Q: An aspartate sits in a loop just past a helix of the target, Porphyromonas thiamine biosynthesis protein ThiS, facing a nanobody. Here are both chains, numbered sequentially rather than by an antibody scheme.

Target: MQILLNKRSVEVPEGMSLQALAVSQDLDTKYVAIAVNMHVIKRDSWEQTLLKEGDSITIIGISKGG

Starting nanobody: EVQLLESGGGLVQAGDSLRLSCAASGRTFGLLAMGWFRQAPGKEREFVAAILRRSGRTYYADSVKGRFTISRDNAKNTVYLQMNSLKPEDTAIYYCAAIVRTVREDTGIIVLDEYWGQGTQVTVSS

Backbone model:
């Protein structure tokens, strides 16, 4: 199935979880938030959030002071 | 195209340790990450841990942090899950999983695939 990841088309397995997608992008989860269709998904819910055809996924950098 | 072979499951008592192994074979060129999920009777499959092949970054579910450690041997395309301080609620079938990235030559589209092992039973008695 196809999704949009930061406005780029990516083909993923049907039913892929948001957790698996985040792992595939080598994210440091302390410093990012992820929105699915403009709704931020809490990190605790990434495992249970299954991607659907045409979902728009946005990875949002969270700046952390030095 | 990728085959995952799990081993190391068994029956143990609370407080014991086990080490799971998973070896990937086949077309592993685009292998990005490997990890573990588990499914207890009557429950949904849940994420346990993952490790990136190149960076070595690790991810853990909150329920296993501090007790489980994922590690890798890139030369063997193998990951290990060291499970310490096991509890009855850790009882589940543990599945190895892998994420592979490829690019379609005709379109340039990035393709992510998931591969799953057959599962290995871990039973923790009280």
């Amino acid at each position: 199935m196809q999704i949009l990841l930061n406005k780029r088309s990516v083909e993923v397995p049907e039913g892929m979880s948001l957790q698996a997608l985040a792992v595939s992008q080598d994210l440091d989860t302390k410093y990012v938030a992820i929105a699915v269709n403009m709704h931020v998904i809490k990190r605790d819910s990434w495992e249970q959030t299954l991607l659907k055809e045409g979902d728009s996924i946005t990875i949002i950098g969270i700046s952390k002071g030095g | 195209e990728v085959q995952l072979l799990e081993s190391g499951g068994g029956l143990v008592q609370a407080g014991d340790s086990l080490r799971l192994s998973c070896a990937a074979s086949g077309r592993t060129f685009g292998l990005l990450a490997m990890g573990w999920f588990r499914q207890a009777p009557g429950k949904e499959r849940e994420f346990v841990a993952a490790i990136l092949r190149r960076s070595g970054r690790t991810y853990y579910a909150d329920s296993v942090k501090g007790r489980f450690t994922i590690s890798r041997d890139n030369a063997k395309n193998t990951v290990y899950l060291q499970m310490n301080s096991l509890k009855p609620e850790d009882t589940a079938i543990y599945y190895c999983a892998a994420i592979v990235r490829t690019v379609r030559e005709d379109t340039g589209i990035i393709v992510l695939d998931e591969y799953w092992g057959q599962g290995t039973q871990v039973t923790v008695s009280s």

How do they meet?

A: Every structure and outcome here is computed, and no binding has been measured. The nanobody's CDR2 surrounds that aspartate, Asp26, and reaches the neighboring helix at Val23. CDR3 runs along the target strand containing Val10, Glu11 and Val12.

Q: What does L112I do in CDR3?

A: The variant is far less likely to bind, by the model. Leu112 rests against the target's Val10, Val12 and Met16, and its backbone hydrogen-bonds with that of Glu11. With isoleucine, no reliable complex emerges. Branching closer to the backbone may spoil the fit.

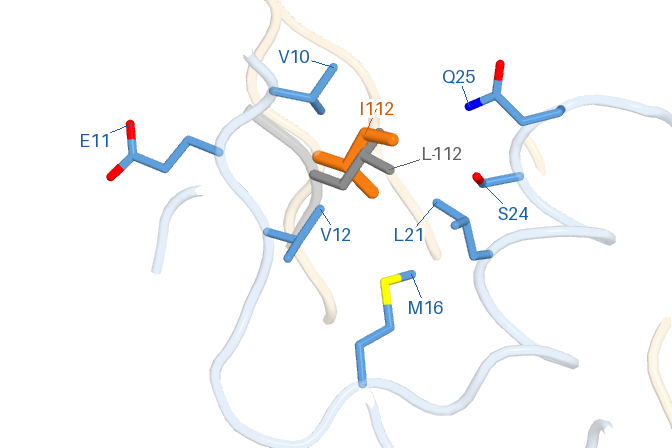
L112I beside target Val10, Glu11, Val12 and Met16, with the old side chain gray, the new one orange and target residues blue. The close-ups each come from a single predicted structure, whose polar contacts are dashed; the description keeps to bonds found in a majority of the models.

Q: And L112P?

A: A much weaker binder is expected, again without a dependable placement. Proline lacks both leucine's reach and a backbone NH, so it probably suits neither the hydrophobic patch nor the pairing with Glu11. Leu112 stays.

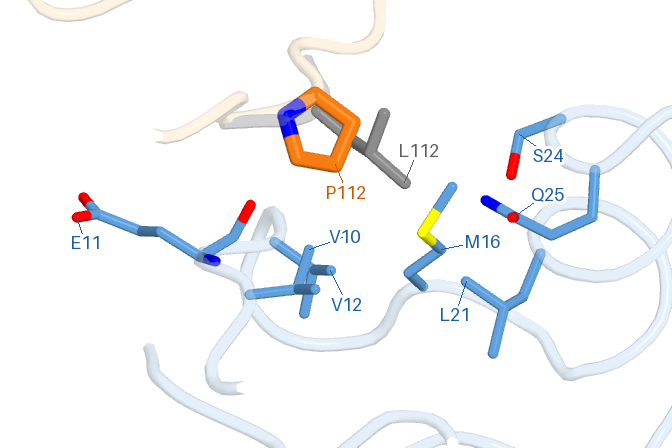
L112P laid onto the earlier design's pose, near target Val10, Glu11, Val12 and Met16.

Q: What about L52I in CDR2?

A: Predicted binding is about the same. Leu52 lies against the target's Asp26. Isoleucine also touches Val23, and the nanobody's framework Phe47 gains a backbone hydrogen bond to the target's Glu47, but these bring no clear benefit.

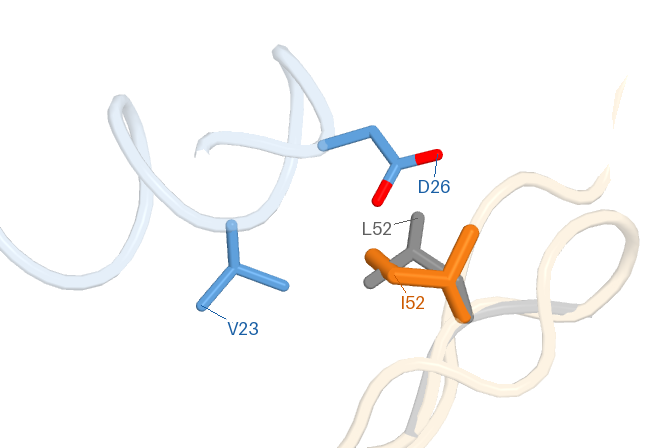
L52I beside target Val23 and Asp26.

Q: How does L52M compare?

A: It is about as likely to bind as the starting design, by the model. Methionine also adds Val23 to the Asp26 contact. These nonpolar side chains seem interchangeable here, and none complements the aspartate's charge.

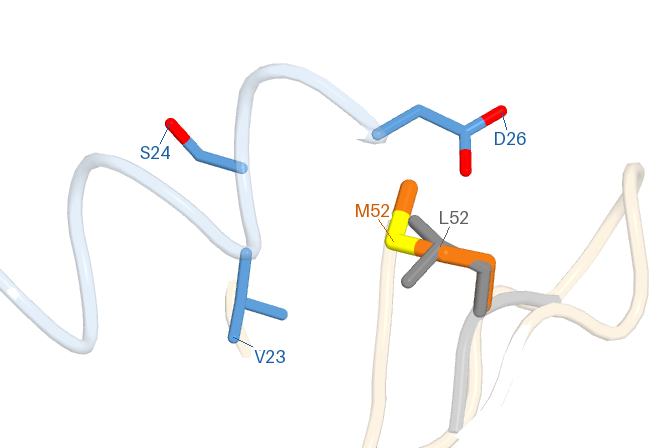
L52M beside target Val23, Ser24 and Asp26.

Q: And L52K?

A: This variant is expected to be a weaker binder. Lysine touches Val23 and Asp26, and the Phe47 hydrogen bond appears, but no salt bridge forms. Its charge may lose contact with water without finding a partner. The starting design remains the running best.

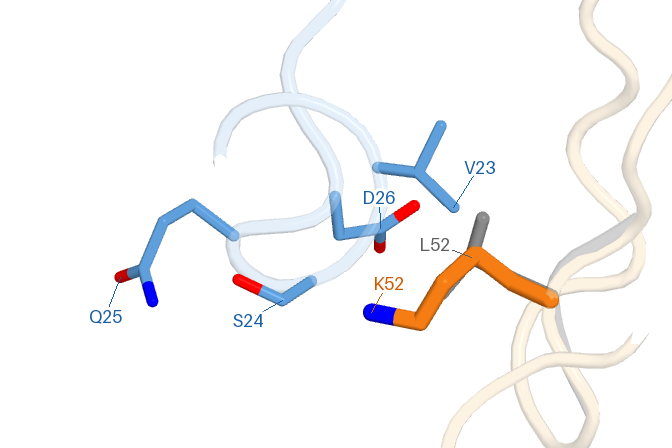
L52K near target Val23, Ser24, Gln25 and Asp26.

Q: What happens with I110P in CDR3?

A: The model makes it more likely to bind, and it becomes the running best. Proline keeps isoleucine's backbone hydrogen bond with the target's Glu11, though not its contact with Val10 in this structure. The nanobody's Ile109 now meets Ser9 and Val10, and Phe47 gains its hydrogen bond, while Ile99 leaves Val23. The ring may hold CDR3 in a shape that suits the strand.

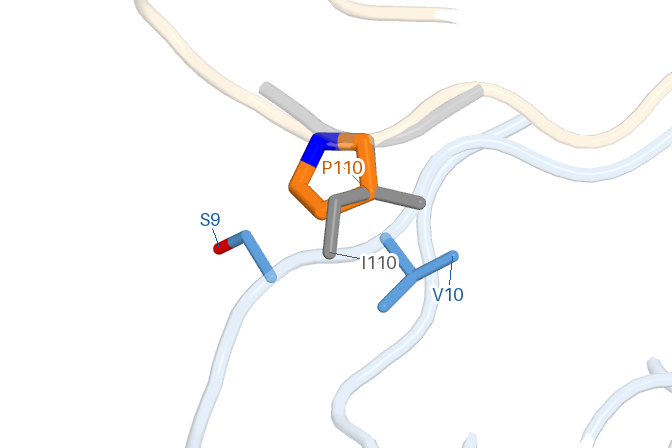
I110P beside target Ser9 and Val10.

Q: With Pro110 in place, what does R104E do?

A: It is expected to be a far weaker binder. Arg104 in CDR3 forms a salt bridge with the target's Glu11, whereas the glutamate variant has no trustworthy bound arrangement. Turning attraction into repulsion is the likely cause.

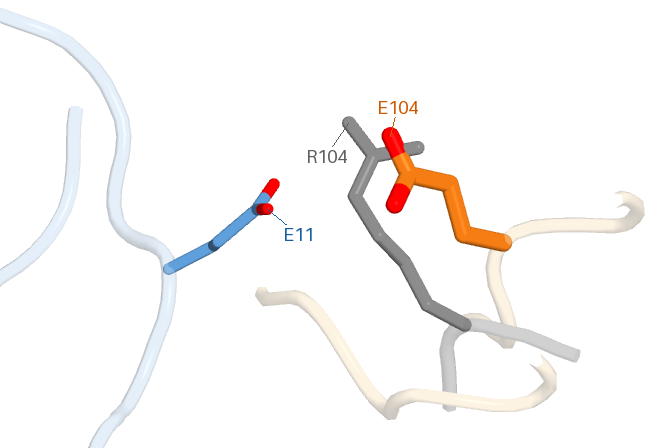
R104E laid onto the earlier design's pose, near target Glu11.

Q: How does L52R fare?

A: A stronger binder is expected, so Arg52 joins Pro110 in the running best. Where leucine only touched Asp26, arginine forms a salt bridge with it, lies against Val23 and hydrogen-bonds to the backbone of Val23 and Ser24. The nanobody's Arg57 also bonds to Asp26's backbone, and Ile99 regains Val23. Arginine's broad, flat tip can apparently serve both the acid and the carbonyls at the helix end.

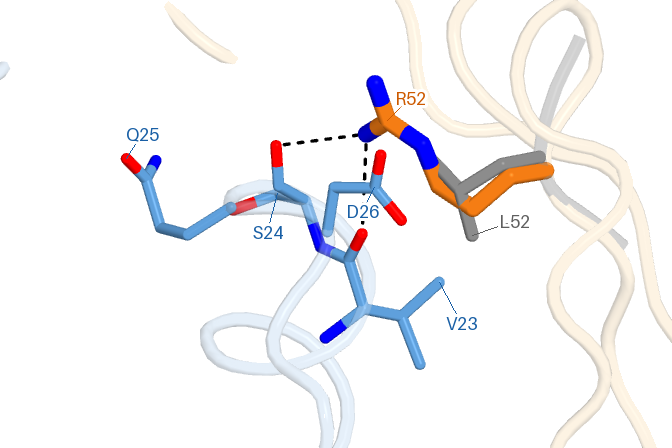
L52R beside target Val23, Ser24, Gln25 and Asp26.

Q: What about D113T in CDR3?

A: This variant is more likely to bind, by the model, and the mutation is carried forward. Both residues only graze the target's Pro13, and the nanobody's Ile99 loses Ala20, so the contacts do not explain the gain. Shedding a negative charge against an acidic site might help.

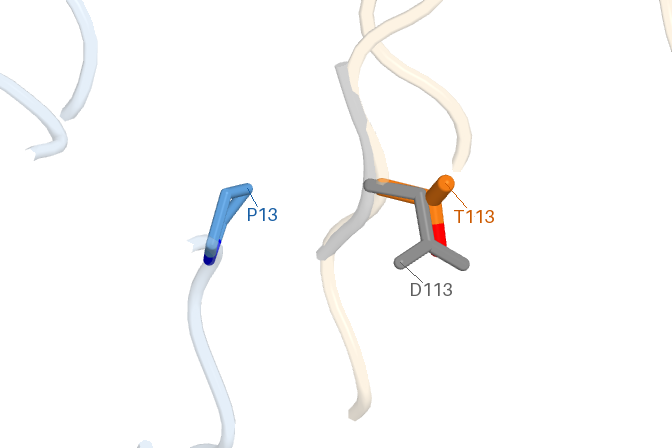
D113T near target Pro13.

Q: And S55D in CDR2?

A: Binding becomes far less likely, by the model. Ser55 hydrogen-bonds to the target's Asp26, whereas aspartate puts a like charge beside it. Arg52 and Arg57 lose their hydrogen bonds to the target's backbone, suggesting that repulsion unsettles the loop. A new salt bridge from the nanobody's Arg54 to Asp26 and Ile99's return to Ala20 do not compensate.

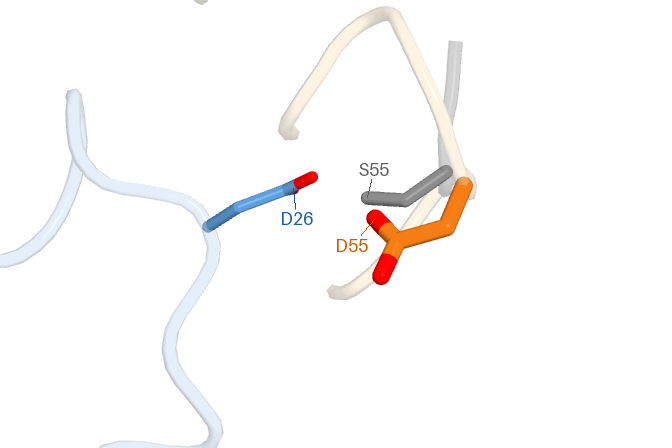
S55D beside target Asp26.

Q: What does R57W do in the same loop?

A: The prediction is a much weaker binder. Arg57 forms salt bridges with the target's Asp26 and Asp28, bonds to Asp26's backbone and touches Leu27. Tryptophan merely rests against the aspartates, though Ile99 recovers Ala20. Bulk seems a poor substitute for positive charge here.

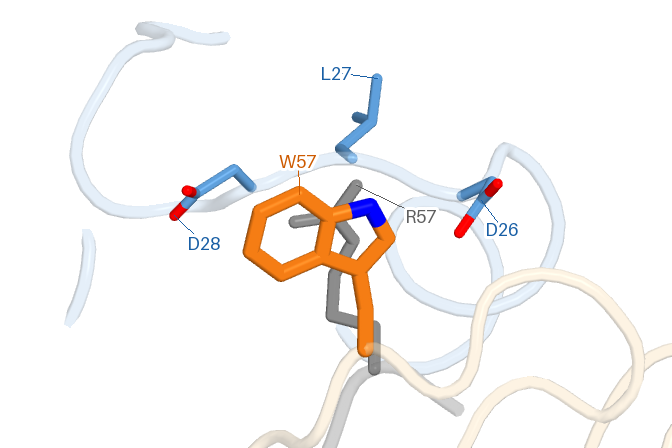
R57W beside target Asp26, Leu27 and Asp28.

Q: How about R52K?

A: By the model, it is far less likely to bind than the running best. Lysine still touches Asp26, but the salt bridge, the backbone hydrogen bonds and the Val23 contact vanish, and Ile99 slips off Val23 too. Together with L52K, this suggests that arginine's geometry matters beyond its charge.

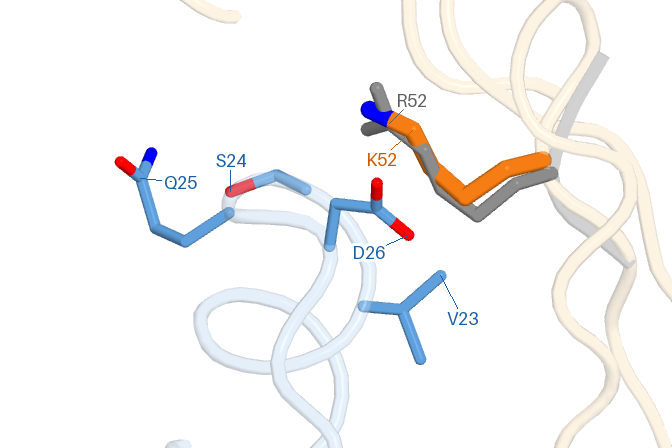
R52K near target Val23, Ser24, Gln25 and Asp26.

Q: What does L32Y do in CDR1?

A: It is expected to be a much weaker binder. Leu32 sits against the target's Ser24, which tyrosine hardly reaches, and Ile99 loses Val23. The rigid ring may fit poorly beside the helix.

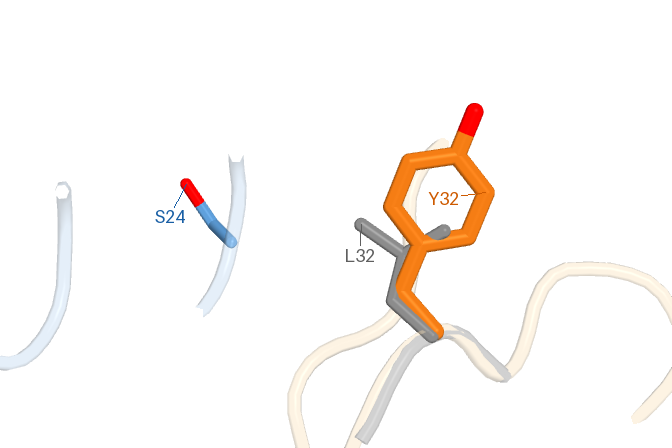
L32Y near target Ser24.

Q: And P110L?

A: The model rates it less likely to bind. Leucine keeps the Val10 contact and the Glu11 backbone hydrogen bond that proline has in the running best, but Ile109 lets go of Ser9 and Val10. As with isoleucine here, this suggests proline helps by positioning its neighbor.

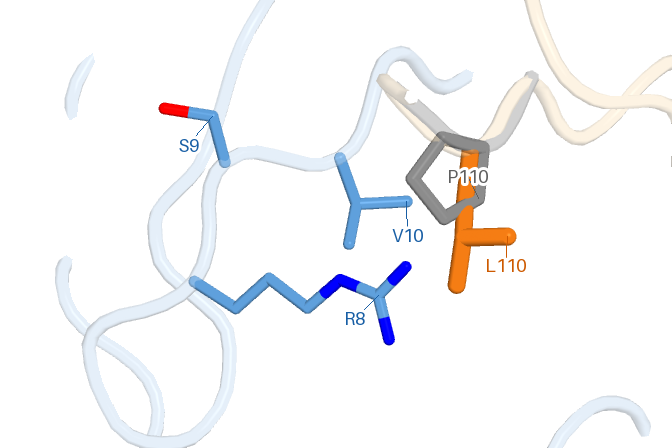
P110L beside target Arg8, Ser9 and Val10.

Q: What about T113S?

A: Expected binding is essentially unchanged, and Thr113 stays. Serine brushes the target's Pro13 just as lightly as threonine does. That fits the idea that losing aspartate matters more than gaining threonine's methyl group.

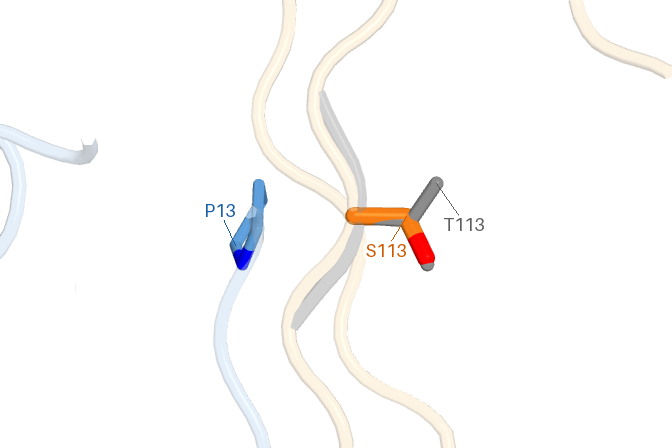
T113S near target Pro13.

Q: How does A33R in CDR1 fare?

A: It is far less likely to bind, by the model. Ala33 makes only glancing contact with the target's Val23, yet with arginine the prediction cannot place the nanobody convincingly. There may be no room for a long, charged side chain.

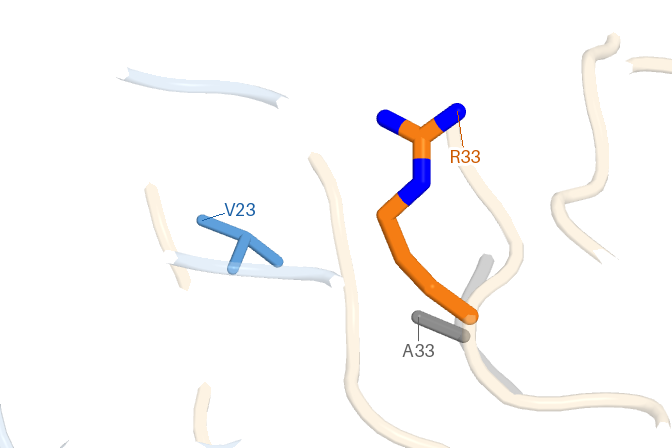
A33R near target Val23.

Q: And Y59S in CDR2?

A: A far weaker binder is expected. Tyr59 lies against the target's Val23 and Thr29 and hydrogen-bonds to the backbone of Leu27, while serine only skims Gln19. Arg52 loses its backbone hydrogen bonds, and Ile99 trades Val23 for Ala20. The ring probably both carries the hydroxyl to its partner and steadies the surrounding contacts.

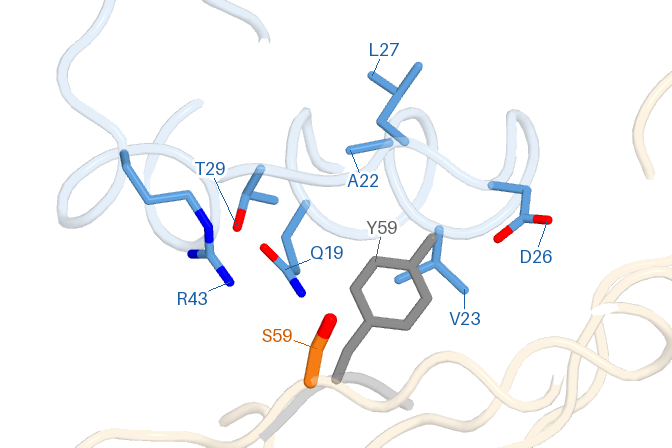
Y59S with target Gln19, Val23, Leu27 and Thr29 among the residues drawn.

Q: What does L32F do?

A: This variant is much less likely to bind, by the model. Like tyrosine, phenylalanine keeps only a faint touch on Ser24 where leucine sits snugly, and Ile99 loses Val23. The shared ring, rather than tyrosine's hydroxyl, therefore looks like the problem.

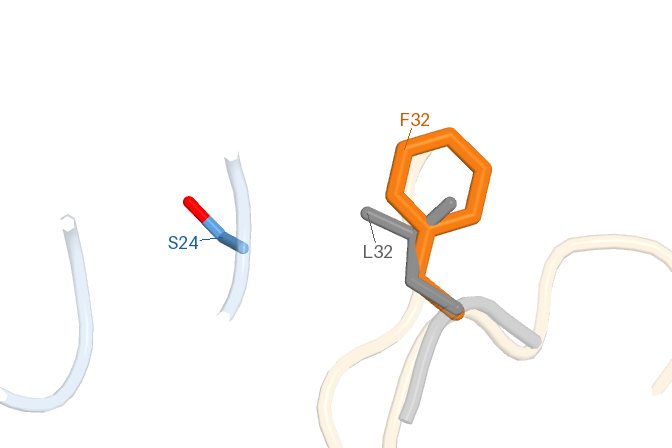
L32F near target Ser24.

Q: Which design comes out best overall?

A: The one carrying L52R+I110P+D113T. It is expected to be a far stronger binder than the start, and its interface is predicted with confidence.

Final nanobody: EVQLLESGGGLVQAGDSLRLSCAASGRTFGLLAMGWFRQAPGKEREFVAAIRRRSGRTYYADSVKGRFTISRDNAKNTVYLQMNSLKPEDTAIYYCAAIVRTVREDTGIPVLTEYWGQGTQVTVSS

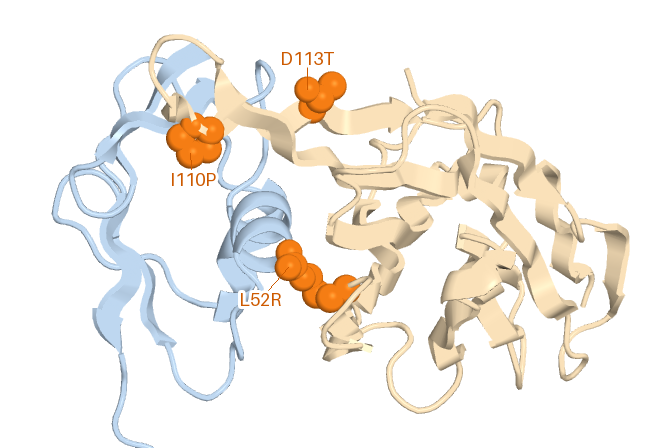
The final complex, with the target pale blue, the nanobody pale orange and the side chains that differ from the start as orange spheres.

Q: What does this target want from a binder?

A: Around the target's Asp26, Asp28 and helix end, the predictions favor arginines at nanobody positions 52 and 57, a neutral hydrogen-bonding serine at 55 and tyrosine at 59. Beside the helix, they favor leucine at 32 and a small residue at 33.

Along the target's strand, they favor backbone pairing with Glu11, Arg104 opposite its charge, Pro110 to position Ile109, and Leu112 against Val10, Val12 and Met16. Position 113 does well with a small, neutral side chain, either threonine or serine.

They disfavor acids facing Asp26 or Glu11, lysine at 52, tryptophan at 57, aromatic rings at 32, arginine at 33, serine at 59, and isoleucine or proline at 112. Even chemically similar replacements need the right shape to keep these modelled contacts.